Researcher: The surface in question is a patch of strands and loops on an ArnR1-like winged helix-turn-helix domain-containing protein from Listeria. The binder is a nanobody, numbered sequentially along its chain rather than by an antibody scheme.

Target sequence: MINKEFVKEKLCALTLLKQLNEKYLSFERIRVDPPRSLSVYDIKQVAYILDTFVTYGIVIFEVEGQDRVYYLTSLGKRLIQKVHQRQ

Starting nanobody: QVQLVESGGGLVQAGGSLRLSCAASRRLSDEWAMAWFRQAPGKEREFVAKIVLIGDRTTYGDSVKGRFTISRDKGKNTVYLQMDSLKPEDTAVYYCAARVVRSYTSGEEAYDYWGQGTQVTVSS

Backbone model:
């Protein structure tokens, strides 16, 4: 039996990477008016995964007032490209 | 090491326009931000505009919103500041600055590289 929390976490992470690969993400925008693909995930889980991506250099952010704006790094882009090519 | 050189400053009448350029000594990766700051005599340096090269996200100071536009030329290592509807209050030395984007750092103190500045003077 697959751990449902692990699968949900993985799906959230992949969704965030897909969104970041298209456009930077405002955390306040996600919190207030999430895109449909992210609306099913708890905001605390989203924050945790983004912080994990920052720790591993996949994502960076800047603070703008009370908001954090997240960007996919060159490393993050290369990792997404590698996964895509394996399919 | 990055060197920044501003150009395009000068004297202009109120209501007029100027375009500032900032050339970087080498191509900057998407993980960089470039910004314009300005300093009028006797005042603290003021944030004007920023562009984060990942996605070309732009941010403006409140005093210049709607009048100034920051942009870049991806092929030439150059950032521009288009200044429209200039006012005498826009008179200042304009500085180009650059930094690697780092988590949680965003103020003037976060910028590691600075140009020498270009004077903009707006007459009434």
């Amino acid at each position: 039996m697959i751990n449902k929390e692990f699968v949900k976490e993985k799906l959230c992470a992949l969704t965030l990477l897909k969104q970041l690969n298209e456009k930077y993400l405002s955390f306040e925008r996600i919190r207030v008016d999430p895109p449909r693909s992210l609306s099913v995930y708890d905001i605390k889980q989203v924050a945790y995964i983004l912080d994990t991506f920052v720790t591993y250099g996949i994502v960076i952010f800047e603070v703008e007032g009370q908001d954090r704006v997240y960007y996919l790094t060159s490393l993050g882009k290369r990792l997404i490209q590698k996964v895509h090519q394996r399919q | 090491q990055v060197q920044l050189v501003e150009s395009g400053g000068g004297l202009v009448q109120a209501g007029g326009s100027l375009r500032l350029s900032c050339a970087a000594s080498r191509r900057l990766s998407d993980e960089w931000a470039m910004a314009w700051f300005r300093q009028a005599p006797g005042k603290e340096r003021e944030f004007v505009a920023k562009i984060v090269l990942i996605g070309d996200r732009t941010t403006y100071g409140d005093s210049v919103k709607g009048r100034f536009t920051i942009s870049r030329d991806k092929g030439k290592n150059t950032v521009y500041l288009q200044m429209d509807s200039l006012k005498p209050e826009d008179t200042a030395v304009y500085y180009c600055a650059a930094r690697v984007v780092r988590s949680y750092t965003s103020g003037e103190e976060a910028y590691d590289y600075w140009g020498q500045g270009t004077q903009v003077t707006v007459s009434s």

Modeller: All structures and binding effects here are computed, and none is measured. Each step is compared with the reference, the best design so far.

Researcher: What does E31A/R57S do, removing charges from CDR1 and CDR2?

Modeller: The starting design has no reliable pose, so neither old residue has known partners. The pair scores below the reference and is dropped. The pose stays uncertain, leaving no contacts to explain why.

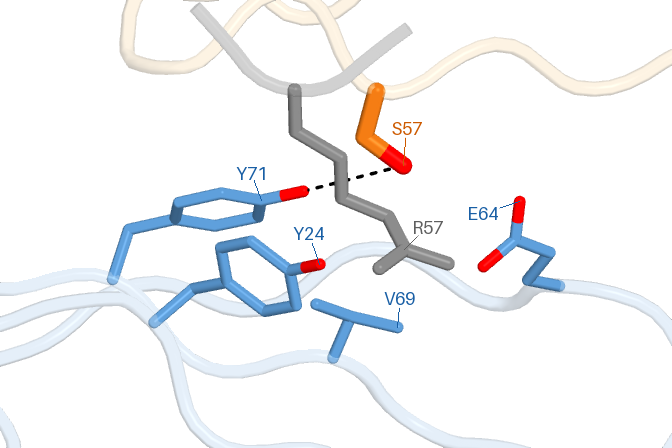
R57S near target Tyr24, Glu64, Val69 and Tyr71, with the old side chain gray, the new one orange and target residues blue. Here and below, any dashes link polar atoms that lie close in one sampled model; some don't hold up in repeat predictions, and the text doesn't count them.

Researcher: And S103D, putting an acid in CDR3?

Modeller: Ser103 has no dependable contacts either. The variant scores about level with the reference and still lacks a settled pose, so serine stays.

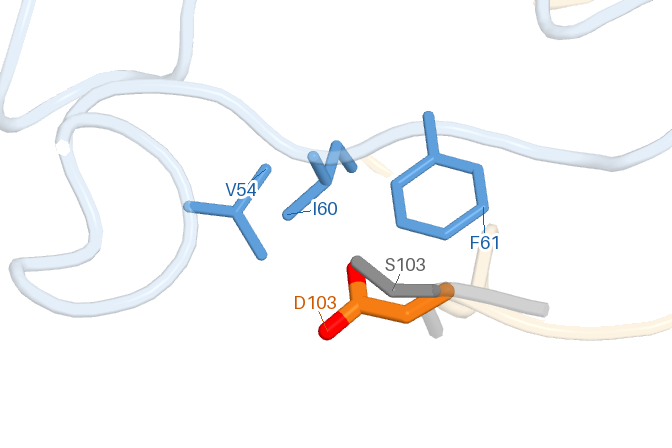
S103D near target Val54, Ile60 and Phe61.

Researcher: What about G55I/V101D, in CDR2 and CDR3?

Modeller: Neither old residue can be placed against the target. Together the substitutions are predicted to weaken binding. With no trustworthy pose, I cannot separate their effects.

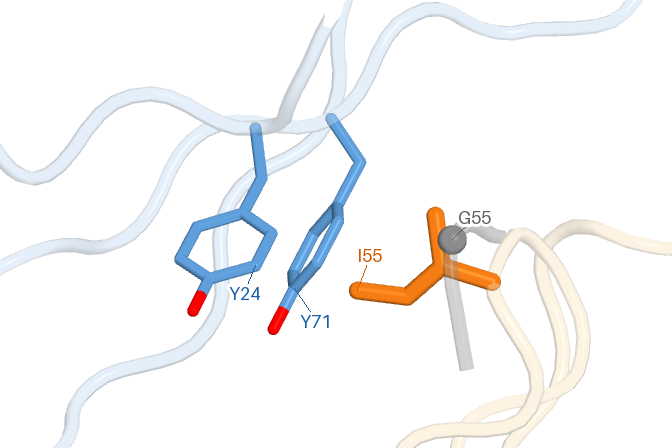
G55I near target Tyr24 and Tyr71.

Researcher: Suppose Val101, its partners still unknown, changes alone, as V101L?

Modeller: That outperforms the start in silico and becomes the reference. A credible pose appears, with Leu101 against target Ile60 and Glu62. The longer hydrocarbon side chain probably helps seat CDR3 on that strand.

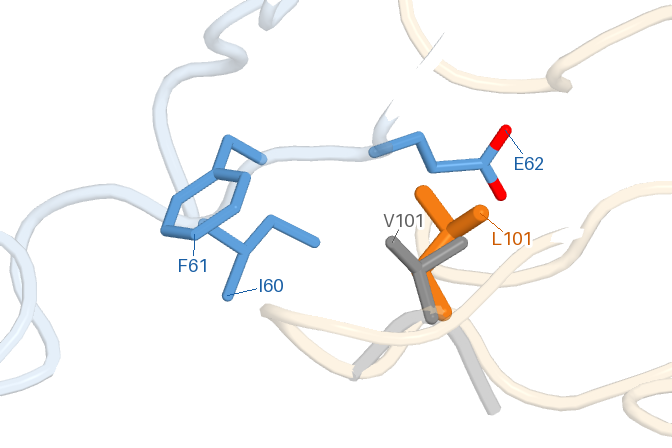
V101L with target Ile60, Phe61 and Glu62.

Researcher: How does S103A fare on that design?

Modeller: Ser103 now rests on target Phe61 and hydrogen-bonds to its backbone. Alanine is predicted to weaken binding, so serine stays. Ala103 still meets Phe61 but has no hydroxyl for the bond, the likely cost here. Binder Glu31 also loses contact with target Thr73.

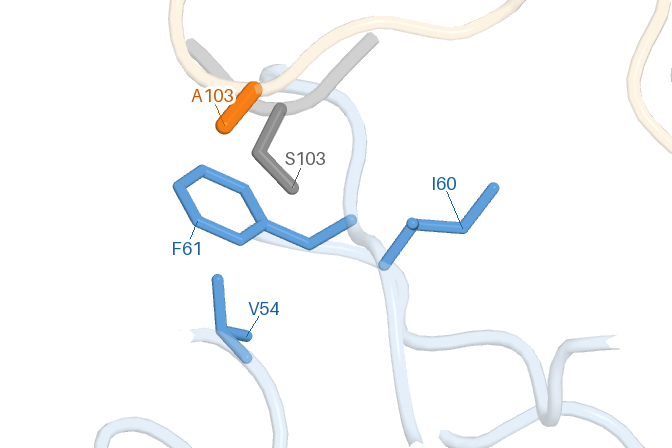
S103A with target Val54, Ile60 and Phe61.

Researcher: What happens with R57V in CDR2?

Modeller: Arg57 lies against target Tyr24, Val69 and Tyr71 and forms a salt bridge with Glu64. Valine underperforms in silico, and the pose becomes unreliable. Arginine seems to do two jobs, covering hydrophobic surface with its long stem and pairing its charged tip with an acid. Valine has neither the reach nor the charge.

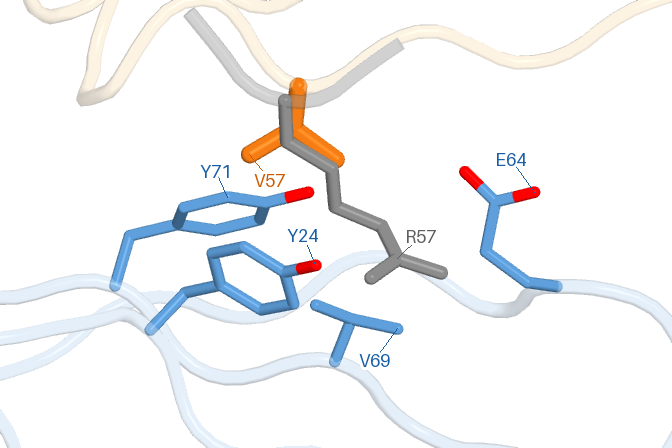
R57V with target Tyr24, Glu64, Val69 and Tyr71.

Researcher: And A33V/V52T, in CDR1 and CDR2?

Modeller: Ala33 grazes target Glu62, while Val52 leans on Tyr71. The pair scores above the reference, and both are carried forward. Val33 still only grazes Glu62, but Thr52 hydrogen-bonds to it and keeps the Tyr71 contact. Threonine offers valine's shape plus a hydroxyl, a plausible advantage, although neither substitution is tested alone. The gain comes despite binder Asp30 losing its salt bridge to target Lys77, and Glu31 its contacts with Thr73 and the Ser74 backbone.

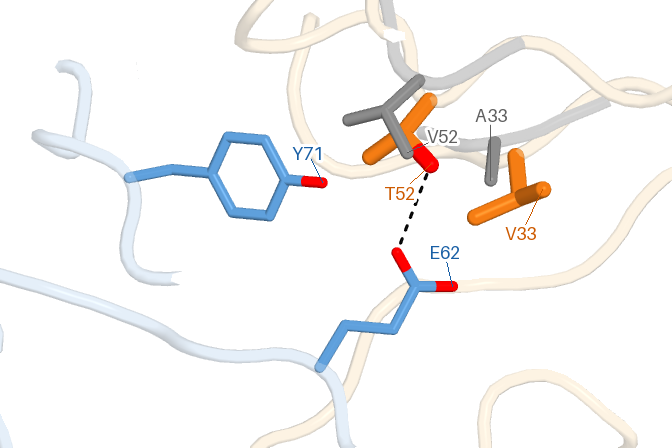
V52T and A33V with target Glu62 and Tyr71.

Researcher: What of shrinking two CDR3 residues with L101V/Y104S?

Modeller: Leu101 touches target Ile60, Glu62 and Tyr71, and Tyr104 sits against target Val54 and Phe61. The prediction is weaker binding, so both stay. Val101 no longer reaches Tyr71, and Ser104 merely brushes Phe61 and Val63. Binder Ile54 gains contact with Ile60, apparently too little to replace the lost packing.

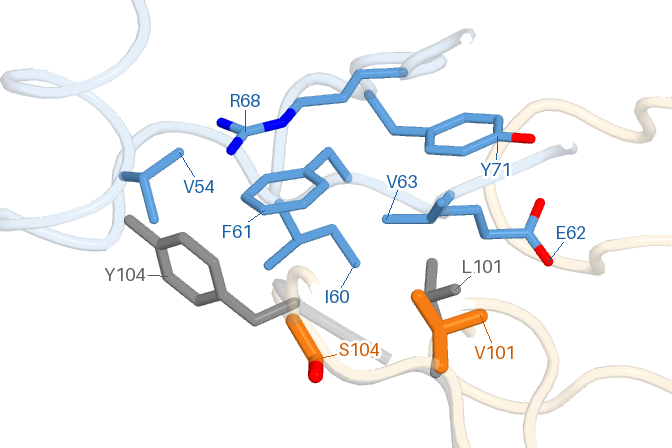
L101V and Y104S with target Val54, Ile60, Phe61, Glu62, Val63, Arg68 and Tyr71.

Researcher: How about D30T/S103G?

Modeller: Asp30 only skims target Lys77, while Ser103 has its packing and backbone hydrogen bond at Phe61. This variant underperforms in silico. Thr30 makes no lasting contact, and Gly103 just brushes Phe61, Glu62 and Val63. Losing the hydroxyl and loosening the loop may both hurt, though D30T could contribute.

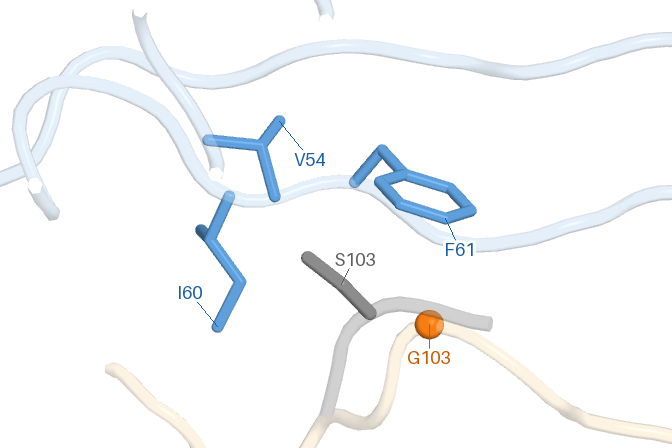
S103G with target Val54, Ile60 and Phe61.

Researcher: What does L101I/T105D do to CDR3?

Modeller: Leu101 spans target Ile60, Glu62 and Tyr71, and Thr105 lightly touches Val63. The result scores below the reference. Ile101 misses Tyr71, and Asp105 finds no stable partner. Binder Ser103 also loses its hydrogen bond to Phe61, and Tyr104 its packing there. Altered branching or an extra acid near an acidic patch might shift the loop.

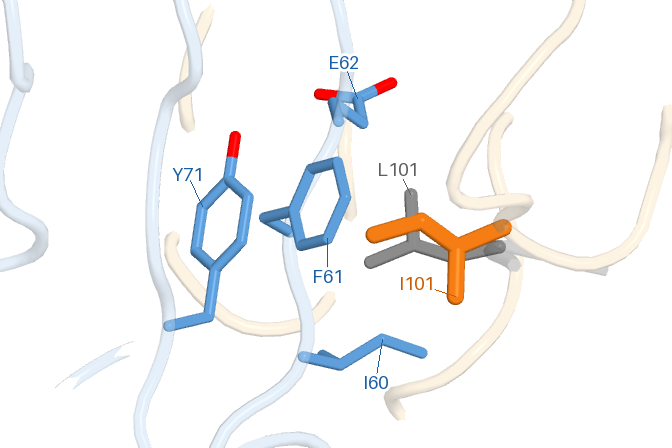
L101I with target Ile60, Phe61, Glu62 and Tyr71.

Researcher: And L101V/D112Q?

Modeller: Leu101 has those same partners, while Asp112, later in CDR3, has no regular contact. Predicted binding is essentially unchanged, and the reference stands. Val101 keeps Ile60 and Glu62 but not Tyr71, Gln112 stays unengaged, and the Ser103 hydrogen bond and Tyr104 packing at Phe61 disappear again. The contacts do not explain the even result, which cautions against treating those interactions as essential.

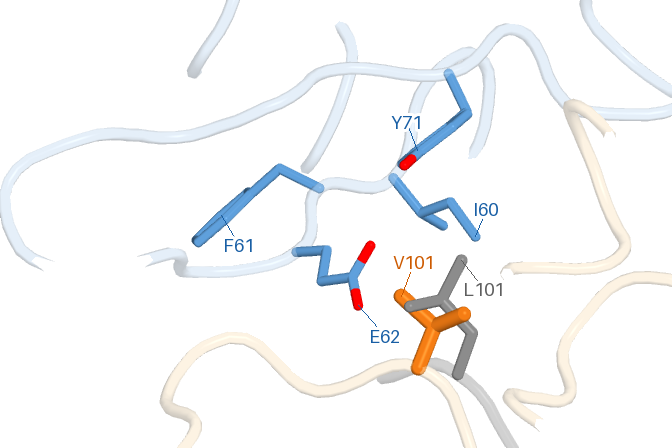
L101V with target Ile60, Phe61, Glu62 and Tyr71.

Researcher: Where does T52L/Y104P land?

Modeller: Thr52 hydrogen-bonds to target Glu62 and touches Tyr71, while Tyr104 covers target Val54 and Phe61. The pair scores far below the reference, with no dependable pose. Leucine removes a hydroxyl and adds bulk, while proline removes a ring contact and constrains the backbone. Either could be responsible.

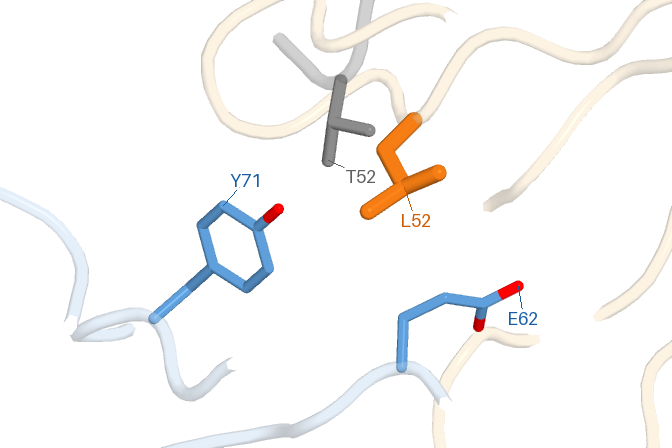
T52L with target Glu62 and Tyr71.

Researcher: What about a leucine in each CDR, E31L/I54L/S103L?

Modeller: Glu31 has no consistent partner, binder Ile54 rests on target Tyr71, and Ser103 bonds to the Phe61 backbone. The trio is predicted to weaken binding. Leu31 remains unengaged, Leu54 keeps Tyr71, and Leu103 lies against target Val54 and Phe61 without the hydrogen bond. The added hydrophobic contact seems not to compensate, though the cause is not isolated.

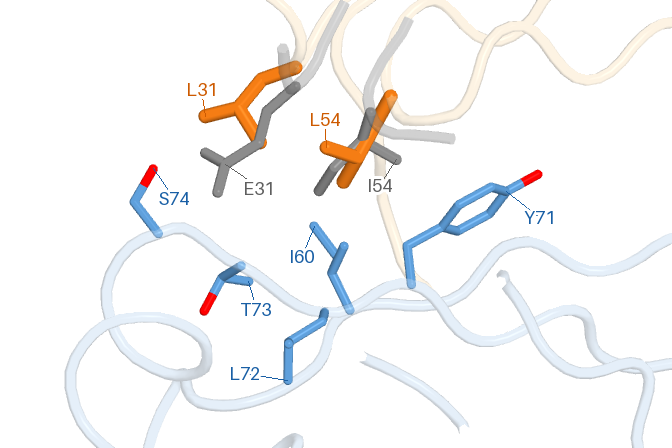
I54L and E31L with target Ile60, Tyr71, Leu72, Thr73 and Ser74.

Researcher: And T52I/S103A?

Modeller: Both old residues use hydroxyls, Thr52 toward target Glu62 and Ser103 toward the Phe61 backbone. In silico, the variant underperforms by a wide margin. Ile52 keeps only Tyr71, and Ala103 barely reaches Ile60 and Phe61. Binder Asp30 regains its salt bridge to Lys77 and Glu31 its bond to the Ser74 backbone, without rescuing the design. Both large drops replace Thr52 with a bigger nonpolar residue, suggesting that a small polar one suits this spot.

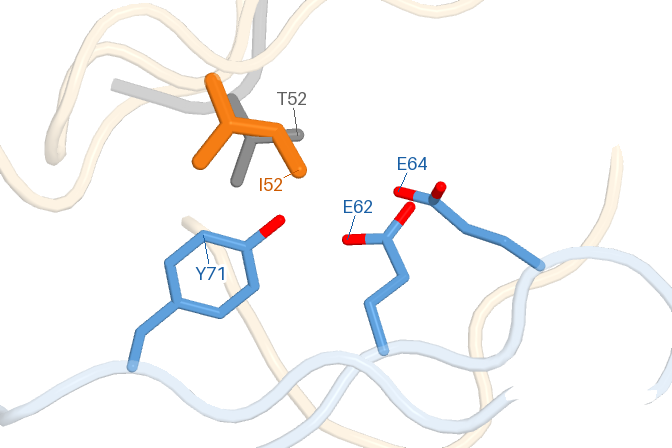
T52I with target Glu62, Glu64 and Tyr71.

Researcher: What comes of W32Y/V100S, in CDR1 and CDR3?

Modeller: Neither Trp32 nor Val100 touches the target consistently. The pair is predicted to strengthen binding and becomes the reference. The new residues make no steady contact either, but binder Glu31 and Arg102 now meet target Ile60, while Ser103 leaves Phe61 altogether. The effect is presumably indirect, perhaps through loop shape.

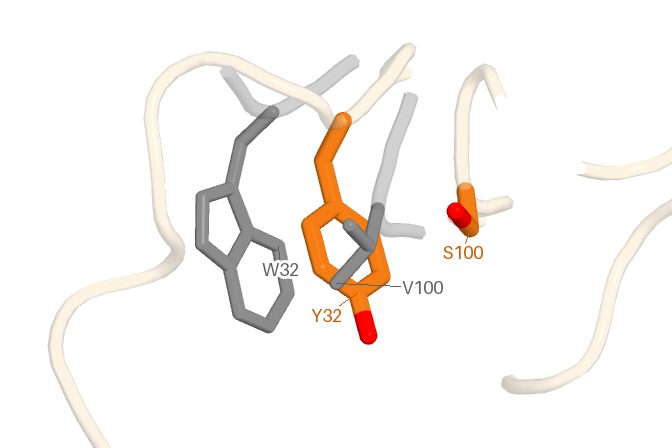
W32Y and V100S, with no target residue close enough to be drawn.

Researcher: How does L101V/S103A/Y104S behave on this design?

Modeller: Here Leu101 touches target Ile60 and Glu62, Ser103 has no steady partner, and Tyr104 rests on Phe61. The combination scores above the reference and replaces it. Val101 keeps both partners, while Ala103 and Ser104 only brush Val63. Binder Ile54 gains Ile60 as Arg102 loses it.

S103A and L101V/Y104S each scored below earlier references. Now, however, Leu101 has no Tyr71 contact to lose and Ser103 no hydrogen bond, so shrinking them probably costs less. That does not fully explain the gain, and no single substitution can take the credit.

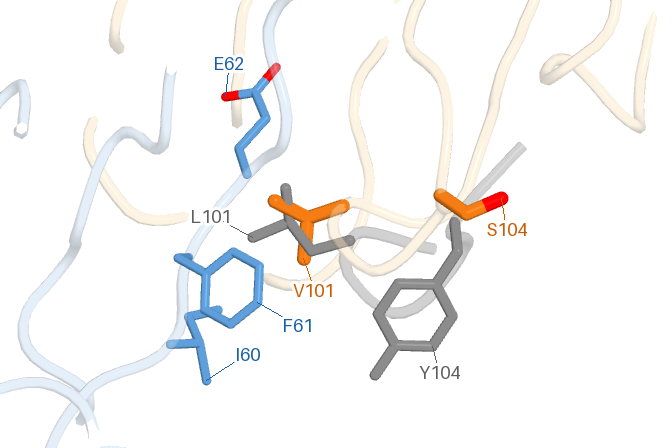
L101V and Y104S with target Ile60, Phe61 and Glu62.

Researcher: Which design is best overall?

Modeller: That one, which scores far above the start and has a confidently predicted interface. It carries W32Y/A33V/V52T/V100S/S103A/Y104S, with position 101 back at its original valine.

Final nanobody: QVQLVESGGGLVQAGGSLRLSCAASRRLSDEYVMAWFRQAPGKEREFVAKITLIGDRTTYGDSVKGRFTISRDKGKNTVYLQMDSLKPEDTAVYYCAARSVRASTSGEEAYDYWGQGTQVTVSS

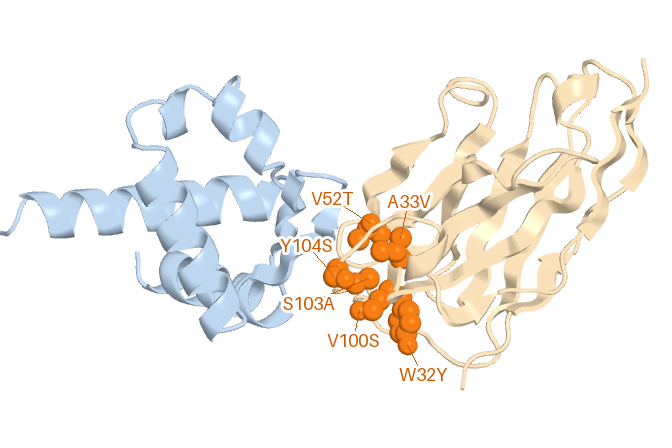
The whole final complex, with the target pale blue, the binder pale orange and side chains that differ from the start as orange spheres.

Researcher: So what does this target want from a binder?

Modeller: The predictions favor positive charge around its acidic pair, with hydrophobic packing alongside. Binder Lys50 and Arg57 form salt bridges with target Glu62 and Glu64, and Arg99 with Glu62, although Lys50 and Arg99 are never varied. Arg57 also covers target Tyr24, Val69 and Tyr71, so it appears to need both length and charge.

At binder position 52, they favor a small hydroxyl-bearing side chain, threonine, bonding to Glu62 beside Tyr71. Aliphatic residues suit position 54, against Ile60 and Tyr71, and position 101, against Ile60 and Glu62, where the choice of valine or leucine depends on the surrounding loops.

The predictions discourage shortening Arg57 and, less cleanly because other substitutions came along, putting bulky nonpolar residues at 52 or an acid at 101. The best design does without CDR1 contacts to target Ser74 and Lys77 and CDR3 contacts to Phe61, so the predictions favor preserving the contacts around Glu62 first and judging positions 103 and 104 afresh whenever the loops change.